Client: My target is a bacterial response regulatory domain-containing protein: MSTTKSVKQILIVEDDRPMARALELKLNNSGFAAKAVNDGEEALMELEKNKYDLMLLDLVMPKLDGFGVMSALRTKKIKIPIIVSSNLSQESDVVRAKSLGAVDYFIKSDTPISEVVTHVKKILGI

My starting design is a 64-residue minibinder: NFYETLKRLKKRFGQSSAPREAVRRFEKMLAELAGDDGEEAEAKKEAALEELIEFLVDNLDDDQ

Predicted complex (target, then binder):
């Protein structure tokens, strides 16, 4: 069986390693090529080295946080769909994330992993 | 800690009897390694957590 479709590349940026792994496995099982990194500095290095179709980004992380990642991407002029997945739930956090380029925002504690995958598919049009 | 991680995983994957059995097996492993903070014990706990995560993901995917 031969196919020409490209597999969508997903970068997961999540400092909770077990959760990052769960997302990675779930996305891989859903037909994506997912890779997890565990802080914002690793995320920037990875985006410089490889091309991704979407980033799933946590805001609260050690070293460089998710707002810092989004700001750095703007400075570097890297355009990638960003879905924010965070426990920060105040409207100011949501507004700030979207002003920095996030295309979706959901609260981790309220969102099953299957729902995350559904949002990724919707953003990517598949 | 691993118990808090289990709580978050259970919430993110929903509830069914299969996750409960997998969680019990993981908790038994944690109890067997209680008090052992060495790198090999931590690696074993991480490997068990990896297997639990794989089981949880597979059960959600296979149910449909």
């Amino acid at each position: 069986m031969s196919t020409t479709k490209s597999v969508k590349q997903i970068l997961i940026v999540e400092d909770d390693r077990p959760m990052a792994r769960a997302l990675e496995l779930k996305l891989n099982n859903s037909g994506f090529a997912a890779k997890a990194v565990n802080d914002g500095e690793e995320a920037l290095m990875e985006l410089e080295k490889n091309k991704y179709d979407l980033m799933l980004l946590d805001l609260v992380m050690p070293k460089l946080d998710g707002f810092g990642v989004m700001s750095a991407l703007r400075t570097k002029k890297i355009k990638i769909p960003i879905i924010v997945s965070s426990n920060l739930s105040q409207e100011s956090d949501v507004v700030r994330a979207k002003s920095l380029g996030a295309v979706d925002y959901f609260i981790k504690s309220d969102t099953p992993i299957s729902e995350v995958v559904t949002h990724v598919k919707k953003i990517l049009g598949i | 800690n691993f118990y808090e991680t289990l709580k978050r995983l259970k919430k993110r994957f929903g509830q069914s009897s299969a996750p409960r059995e997998a969680v019990r097996r993981f908790e038994k492993m944690l109890a067997e390694l209680a008090g052992d903070d060495g790198e090999e014990a931590e690696a074993k706990k991480e490997a068990a957590l990896e297997e639990l995560i794989e089981f949880l993901v597979d059960n959600l995917d296979d149910d449909q």

What does the site look like?

Consultant: On the target it comprises helical residues P18, M19, R21, A22, L25, K26, N29, K108, S109, I113, S114 and V116, strand residues S85 and F106, and loop residues D16, T111 and P112. All structures and binding outcomes here are computed predictions, not laboratory measurements. Each variant is made from and compared with the best design so far, the reference.

Client: What does R12E/V57L do to the binder?

Consultant: R12 is in helix 1 and V57 in helix 3, but the starting design has no reliable placement on the target, so neither has known partners. The variant scores below the reference. Its placement is uncertain too, so no contact explains the effect of the reversed charge and larger side chain.

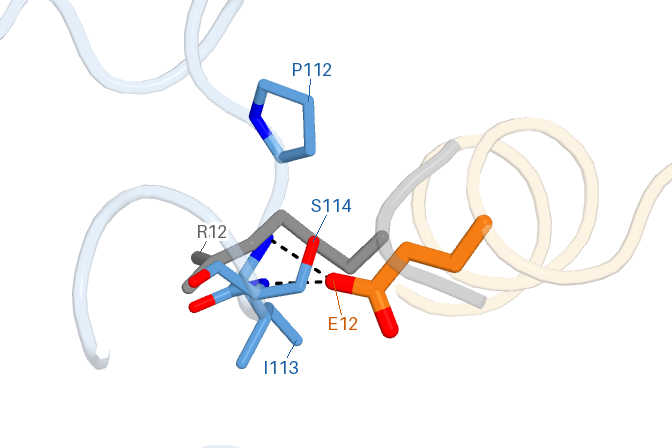
R12E near target P112, I113 and S114, with the old binder overlaid on the new pose, the old side chain gray, the new one orange and target residues blue. The close-ups each come from a single predicted structure, whose polar contacts are dashed; the description keeps to bonds found in a majority of the models.

Client: How about R8V/E54M?

Consultant: These changes swap charged residues in helices 1 and 3, neither with assignable contacts, for hydrophobic ones. Predicted binding is reduced. The added nonpolar surface brings no dependable pose.

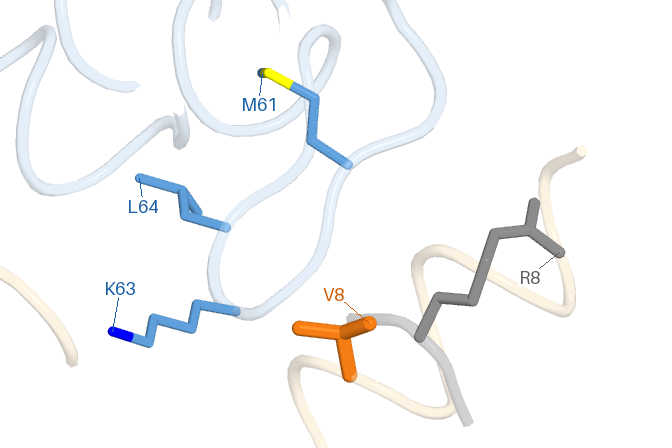
R8V near target M61, K63 and L64, with the old binder overlaid on the new pose.

Client: And V57N/D61W?

Consultant: Position 57 turns polar and loop position 61 aromatic, with no established contacts to lose. This variant is inferior by the score, and where it sits remains unclear.

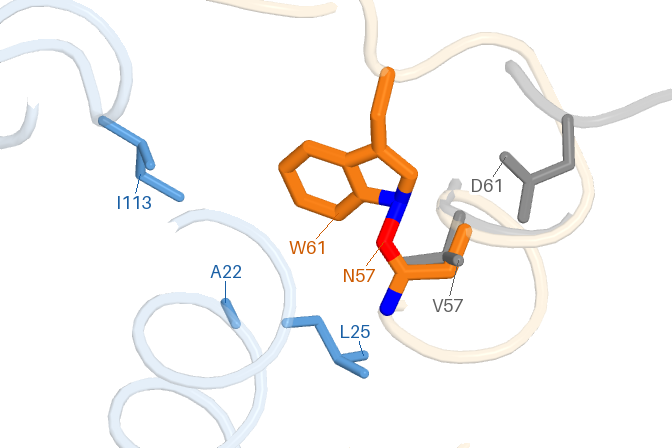
V57N/D61W in overlay, with target A22, L25 and I113.

Client: What happens with F13I/L49Y?

Consultant: An aromatic ring leaves the loop after helix 1, and another enters helix 3; the original partners are unknown. The variant is predicted to bind more weakly, with no trustworthy interface to show why.

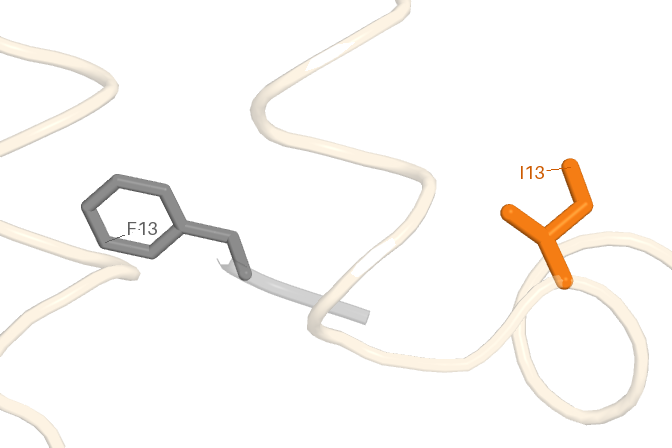
F13I in overlay, with no target residue close enough to draw.

Client: What about L9G/V57P?

Consultant: L9, in helix 1, and V57 have no defined partners in the reference. The pair scores below it, again without a settled pose. Glycine and proline both tend to destabilize helices, which may contribute.

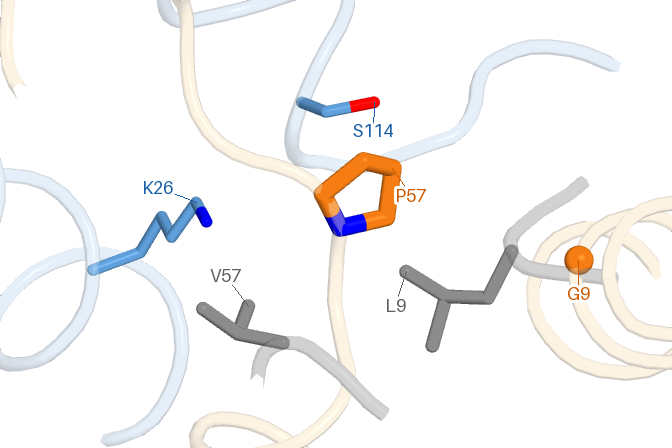
L9G/V57P in overlay, with target K26 and S114.

Client: And L9I/V57E at the same positions?

Consultant: The same unplaced residues become a beta-branched hydrophobe and an acid. Predicted binding is reduced, and the pose is too uncertain to interpret. The starting design remains the reference.

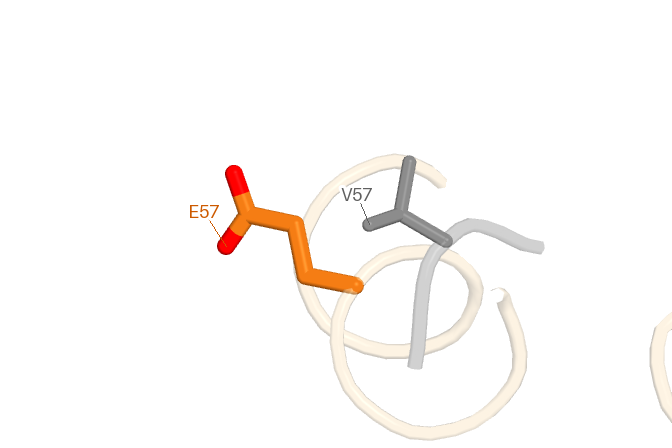
V57E in overlay, with no target residue close enough to draw.

Client: What does E54K/L60D do?

Consultant: It reverses a charge in helix 3 and puts an acid in the following loop, where neither old residue has assignable contacts. The variant scores far above the reference and replaces it. D60 rests against target K26 and forms a salt bridge with it, while K54 lies near the like-charged target R21. That makes D60 the likelier contributor, although the changes are not separated.

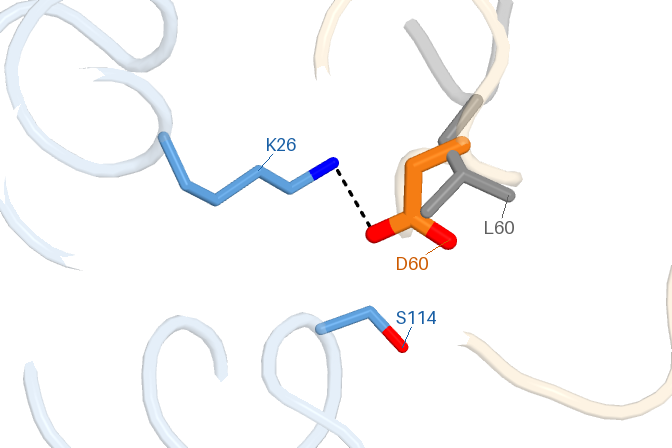
L60D with target K26 and S114.

Client: How does D60L/D62S fare?

Consultant: Both loop aspartates form salt bridges with target K26 in the reference. Predicted binding is greatly reduced. L60 touches target K26, I113 and S114, S62 has no lasting contact, and binder D58 loses its hydrogen bond to target N29. Binder L9 and F13 gain packing against target M19 and A22 respectively, but that apparently cannot replace the polar interactions.

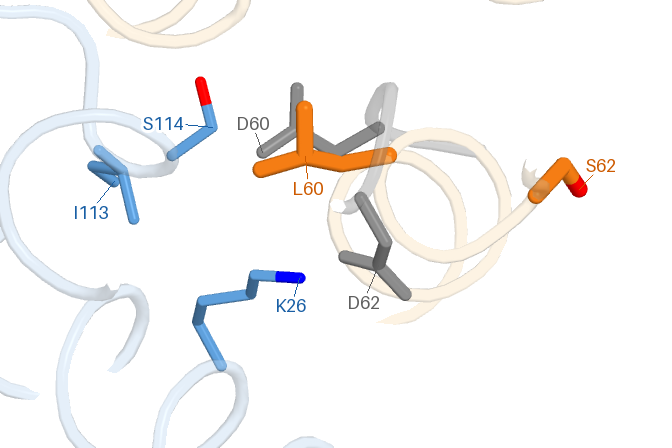
D60L/D62S with target K26, I113 and S114.

Client: What about N1S/P19S?

Consultant: Neither N1, at the binder's tip, nor P19, in its helix 2, consistently touches the target. The variant is predicted to bind more tightly and becomes the reference. The serines make no regular contact either, but binder F13 now meets target A22. Removing a helical proline may let the fold adjust, though that is only an inference.

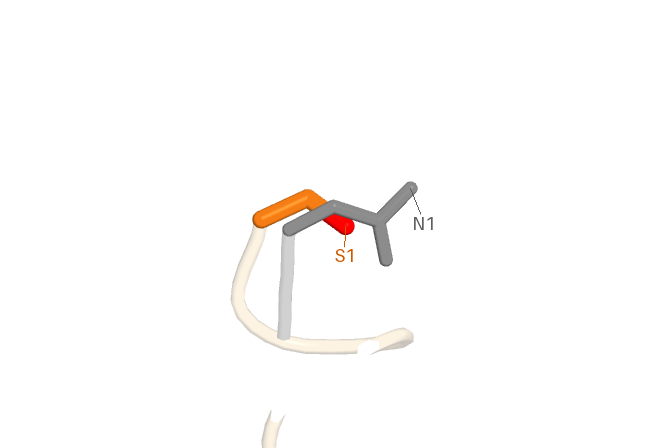
N1S, with no target residue close enough to draw.

Client: And S1Q/D60L?

Consultant: S1 has no steady partner, whereas D60 pairs with target K26. This variant is far inferior by the score. Q1 stays out of contact, and L60 lies against target K26 and I113. Leucine cannot complement the lysine's charge, which probably explains the loss.

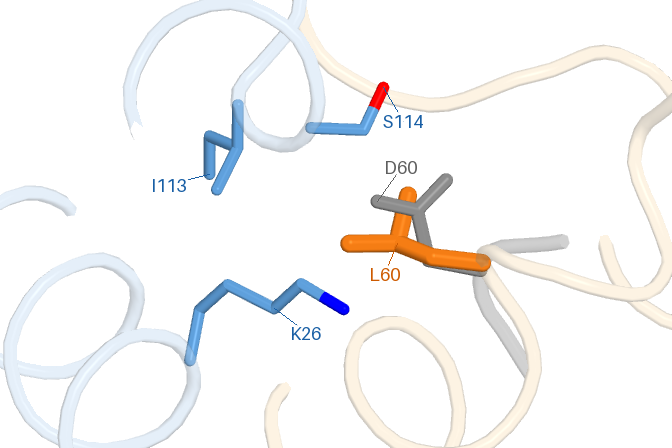
D60L with target K26, I113 and S114.

Client: What happens with I53V/D58V?

Consultant: In helix 3, I53 covers target P18, R21 and A22, and D58 hydrogen-bonds to target N29. The variant is predicted to bind more weakly. The shorter V53 keeps R21 and A22 but misses P18, and V58 has no stable partner, although binder L9 gains target M19. Either lost contact could be responsible.

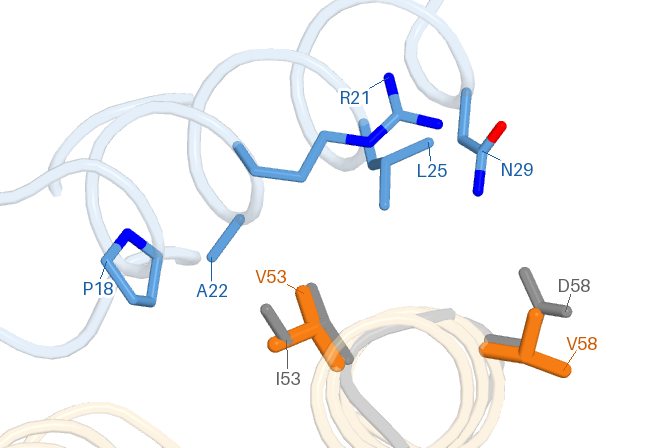
I53V/D58V with target P18, R21, A22, L25 and N29.

Client: How about L9M/D60E?

Consultant: L9 only grazes target P18, M19 and A22, and D60 has its salt bridge to target K26. The variant scores far below the reference. Yet M9 packs against target M19, and E60 keeps the bridge while adding packing and hydrogen bonds with target S114. These contacts do not explain the drop, and neither change can be singled out.

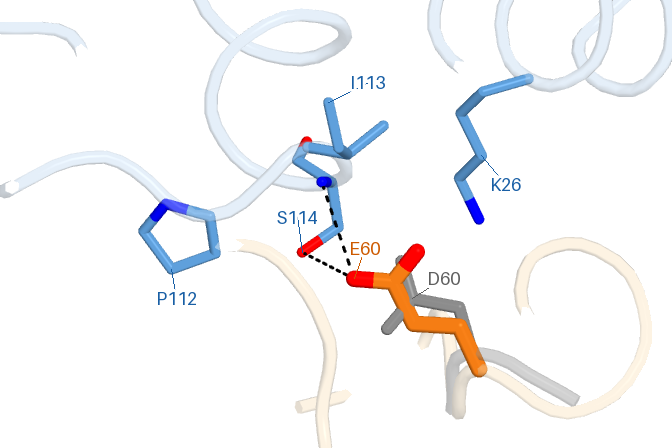
D60E with target K26, P112, I113 and S114.

Client: What does F13L/N59H do?

Consultant: F13 sits against target A22 and I113, while N59, in helix 3, has no regular contact. Predicted binding is improved, so both changes carry forward. L13 retains only I113, H59 has no steady partner, and binder L9 settles onto target M19. The smaller leucine may let helix 1 fit more closely, but H59 could also contribute.

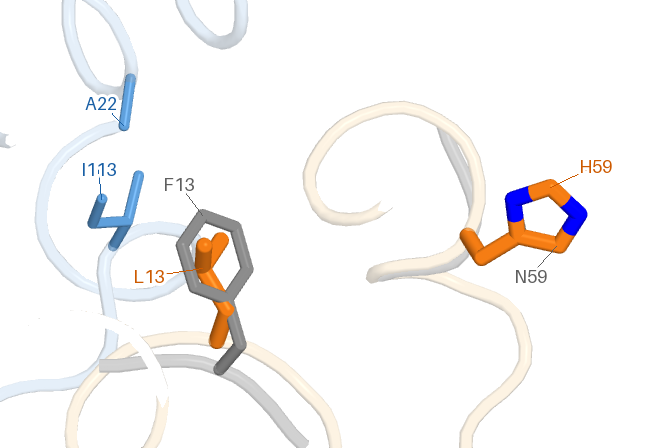
F13L/N59H with target A22 and I113.

Client: And K11R/K44R?

Consultant: K11, in helix 1, brushes target S109, and K44, in helix 3, makes no lasting contact. Predicted binding is essentially unchanged, and the reference stays. R11 hydrogen-bonds to the backbone of target S109, while R44 finds no partner. The new bond may merely replace one with water.

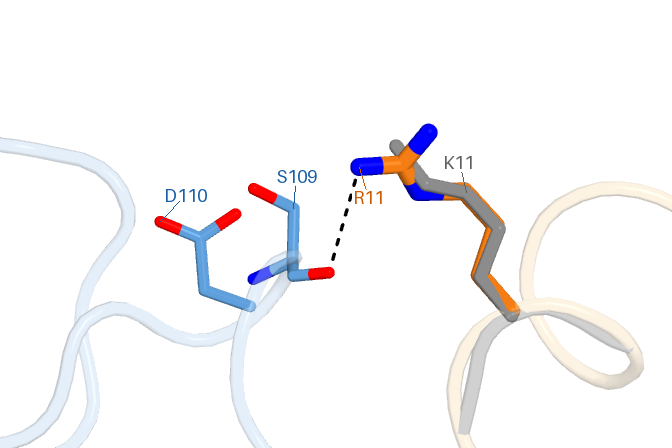
K11R with target S109 and D110.

Client: How does L13F/D60L fare?

Consultant: L13 contacts target I113, and D60 pairs with target K26. The variant is predicted to bind much more weakly. F13 touches target A22 and I113, and L60 touches target K26, I113 and S114. Binder E50 stops packing against target R21, and binder D58 loses its bond to target N29. D60L has now accompanied large losses alongside three different changes, which suggests that the aspartate matters.

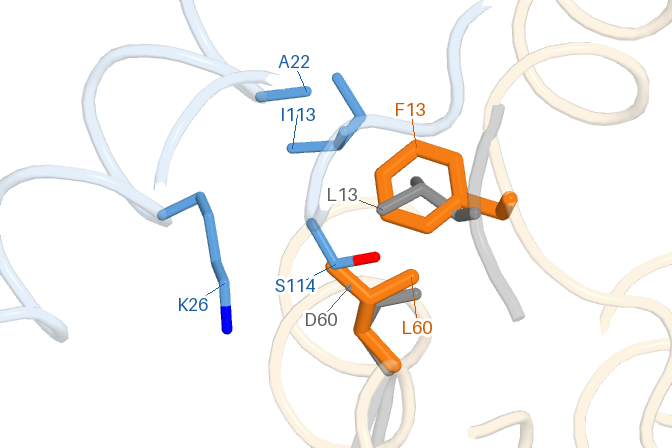
L13F/D60L with target A22, K26, I113 and S114.

Client: What about K11R/K28E?

Consultant: K11 lightly touches target S109, and K28, in helix 2, has no consistent partner. The variant scores about level with the reference and is not kept. R11 packs against target S109 and again bonds to its backbone, while E28 stays out of contact. This extra interaction seems to add little.

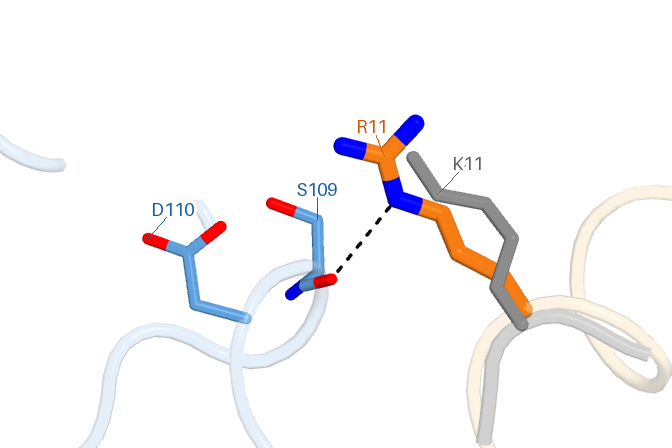
K11R with target S109 and D110.

Client: Which design is best overall?

Consultant: The one carrying N1S/F13L/P19S/E54K/N59H/L60D, which scores far above the start and has a confidently predicted interface: SFYETLKRLKKRLGQSSASREAVRRFEKMLAELAGDDGEEAEAKKEAALEELIKFLVDHDDDDQ

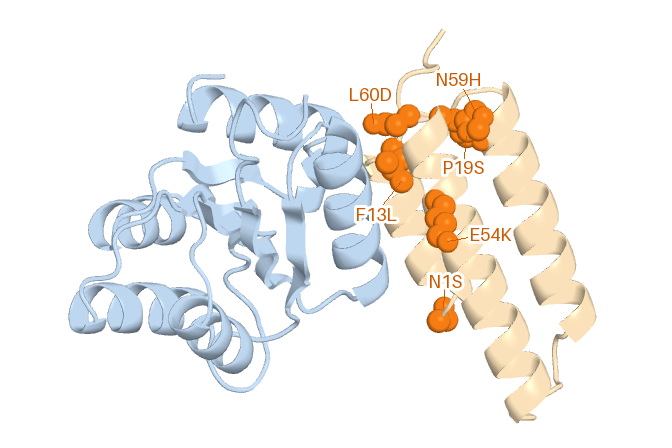
The final complex, with the target pale blue, the binder pale orange and side chains that differ from the start as orange spheres.

Client: So what does this target want from a binder?

Consultant: The predictions favor a hydrophobic center with complementary charges around it. Binder T5, L49 and I53 cover target P18, with I53 also reaching R21 and A22. Binder L9 meets target M19, L13 meets target I113, and V57 lies against target A22, L25 and K26. Binder R12 packs against target M19, K108 and I113 and hydrogen-bonds to the target backbone at K108, T111 and I113.

Around that center, binder D60 and D61 pair with target K26, E50 with target R21, and R8 with target D16, while D58 hydrogen-bonds to target N29. Binder K54 is carried along despite neighboring target R21, and its own value is unknown.

Because every change comes paired, individual preferences are inferences. The predictions most strongly favor aspartate at 60 and, more tentatively, leucine at 13, isoleucine at 53 and aspartate at 58. They disfavor trading those acids for hydrophobic residues, lengthening positions 9 and 60 together, and putting glycine and proline into the contacting helices.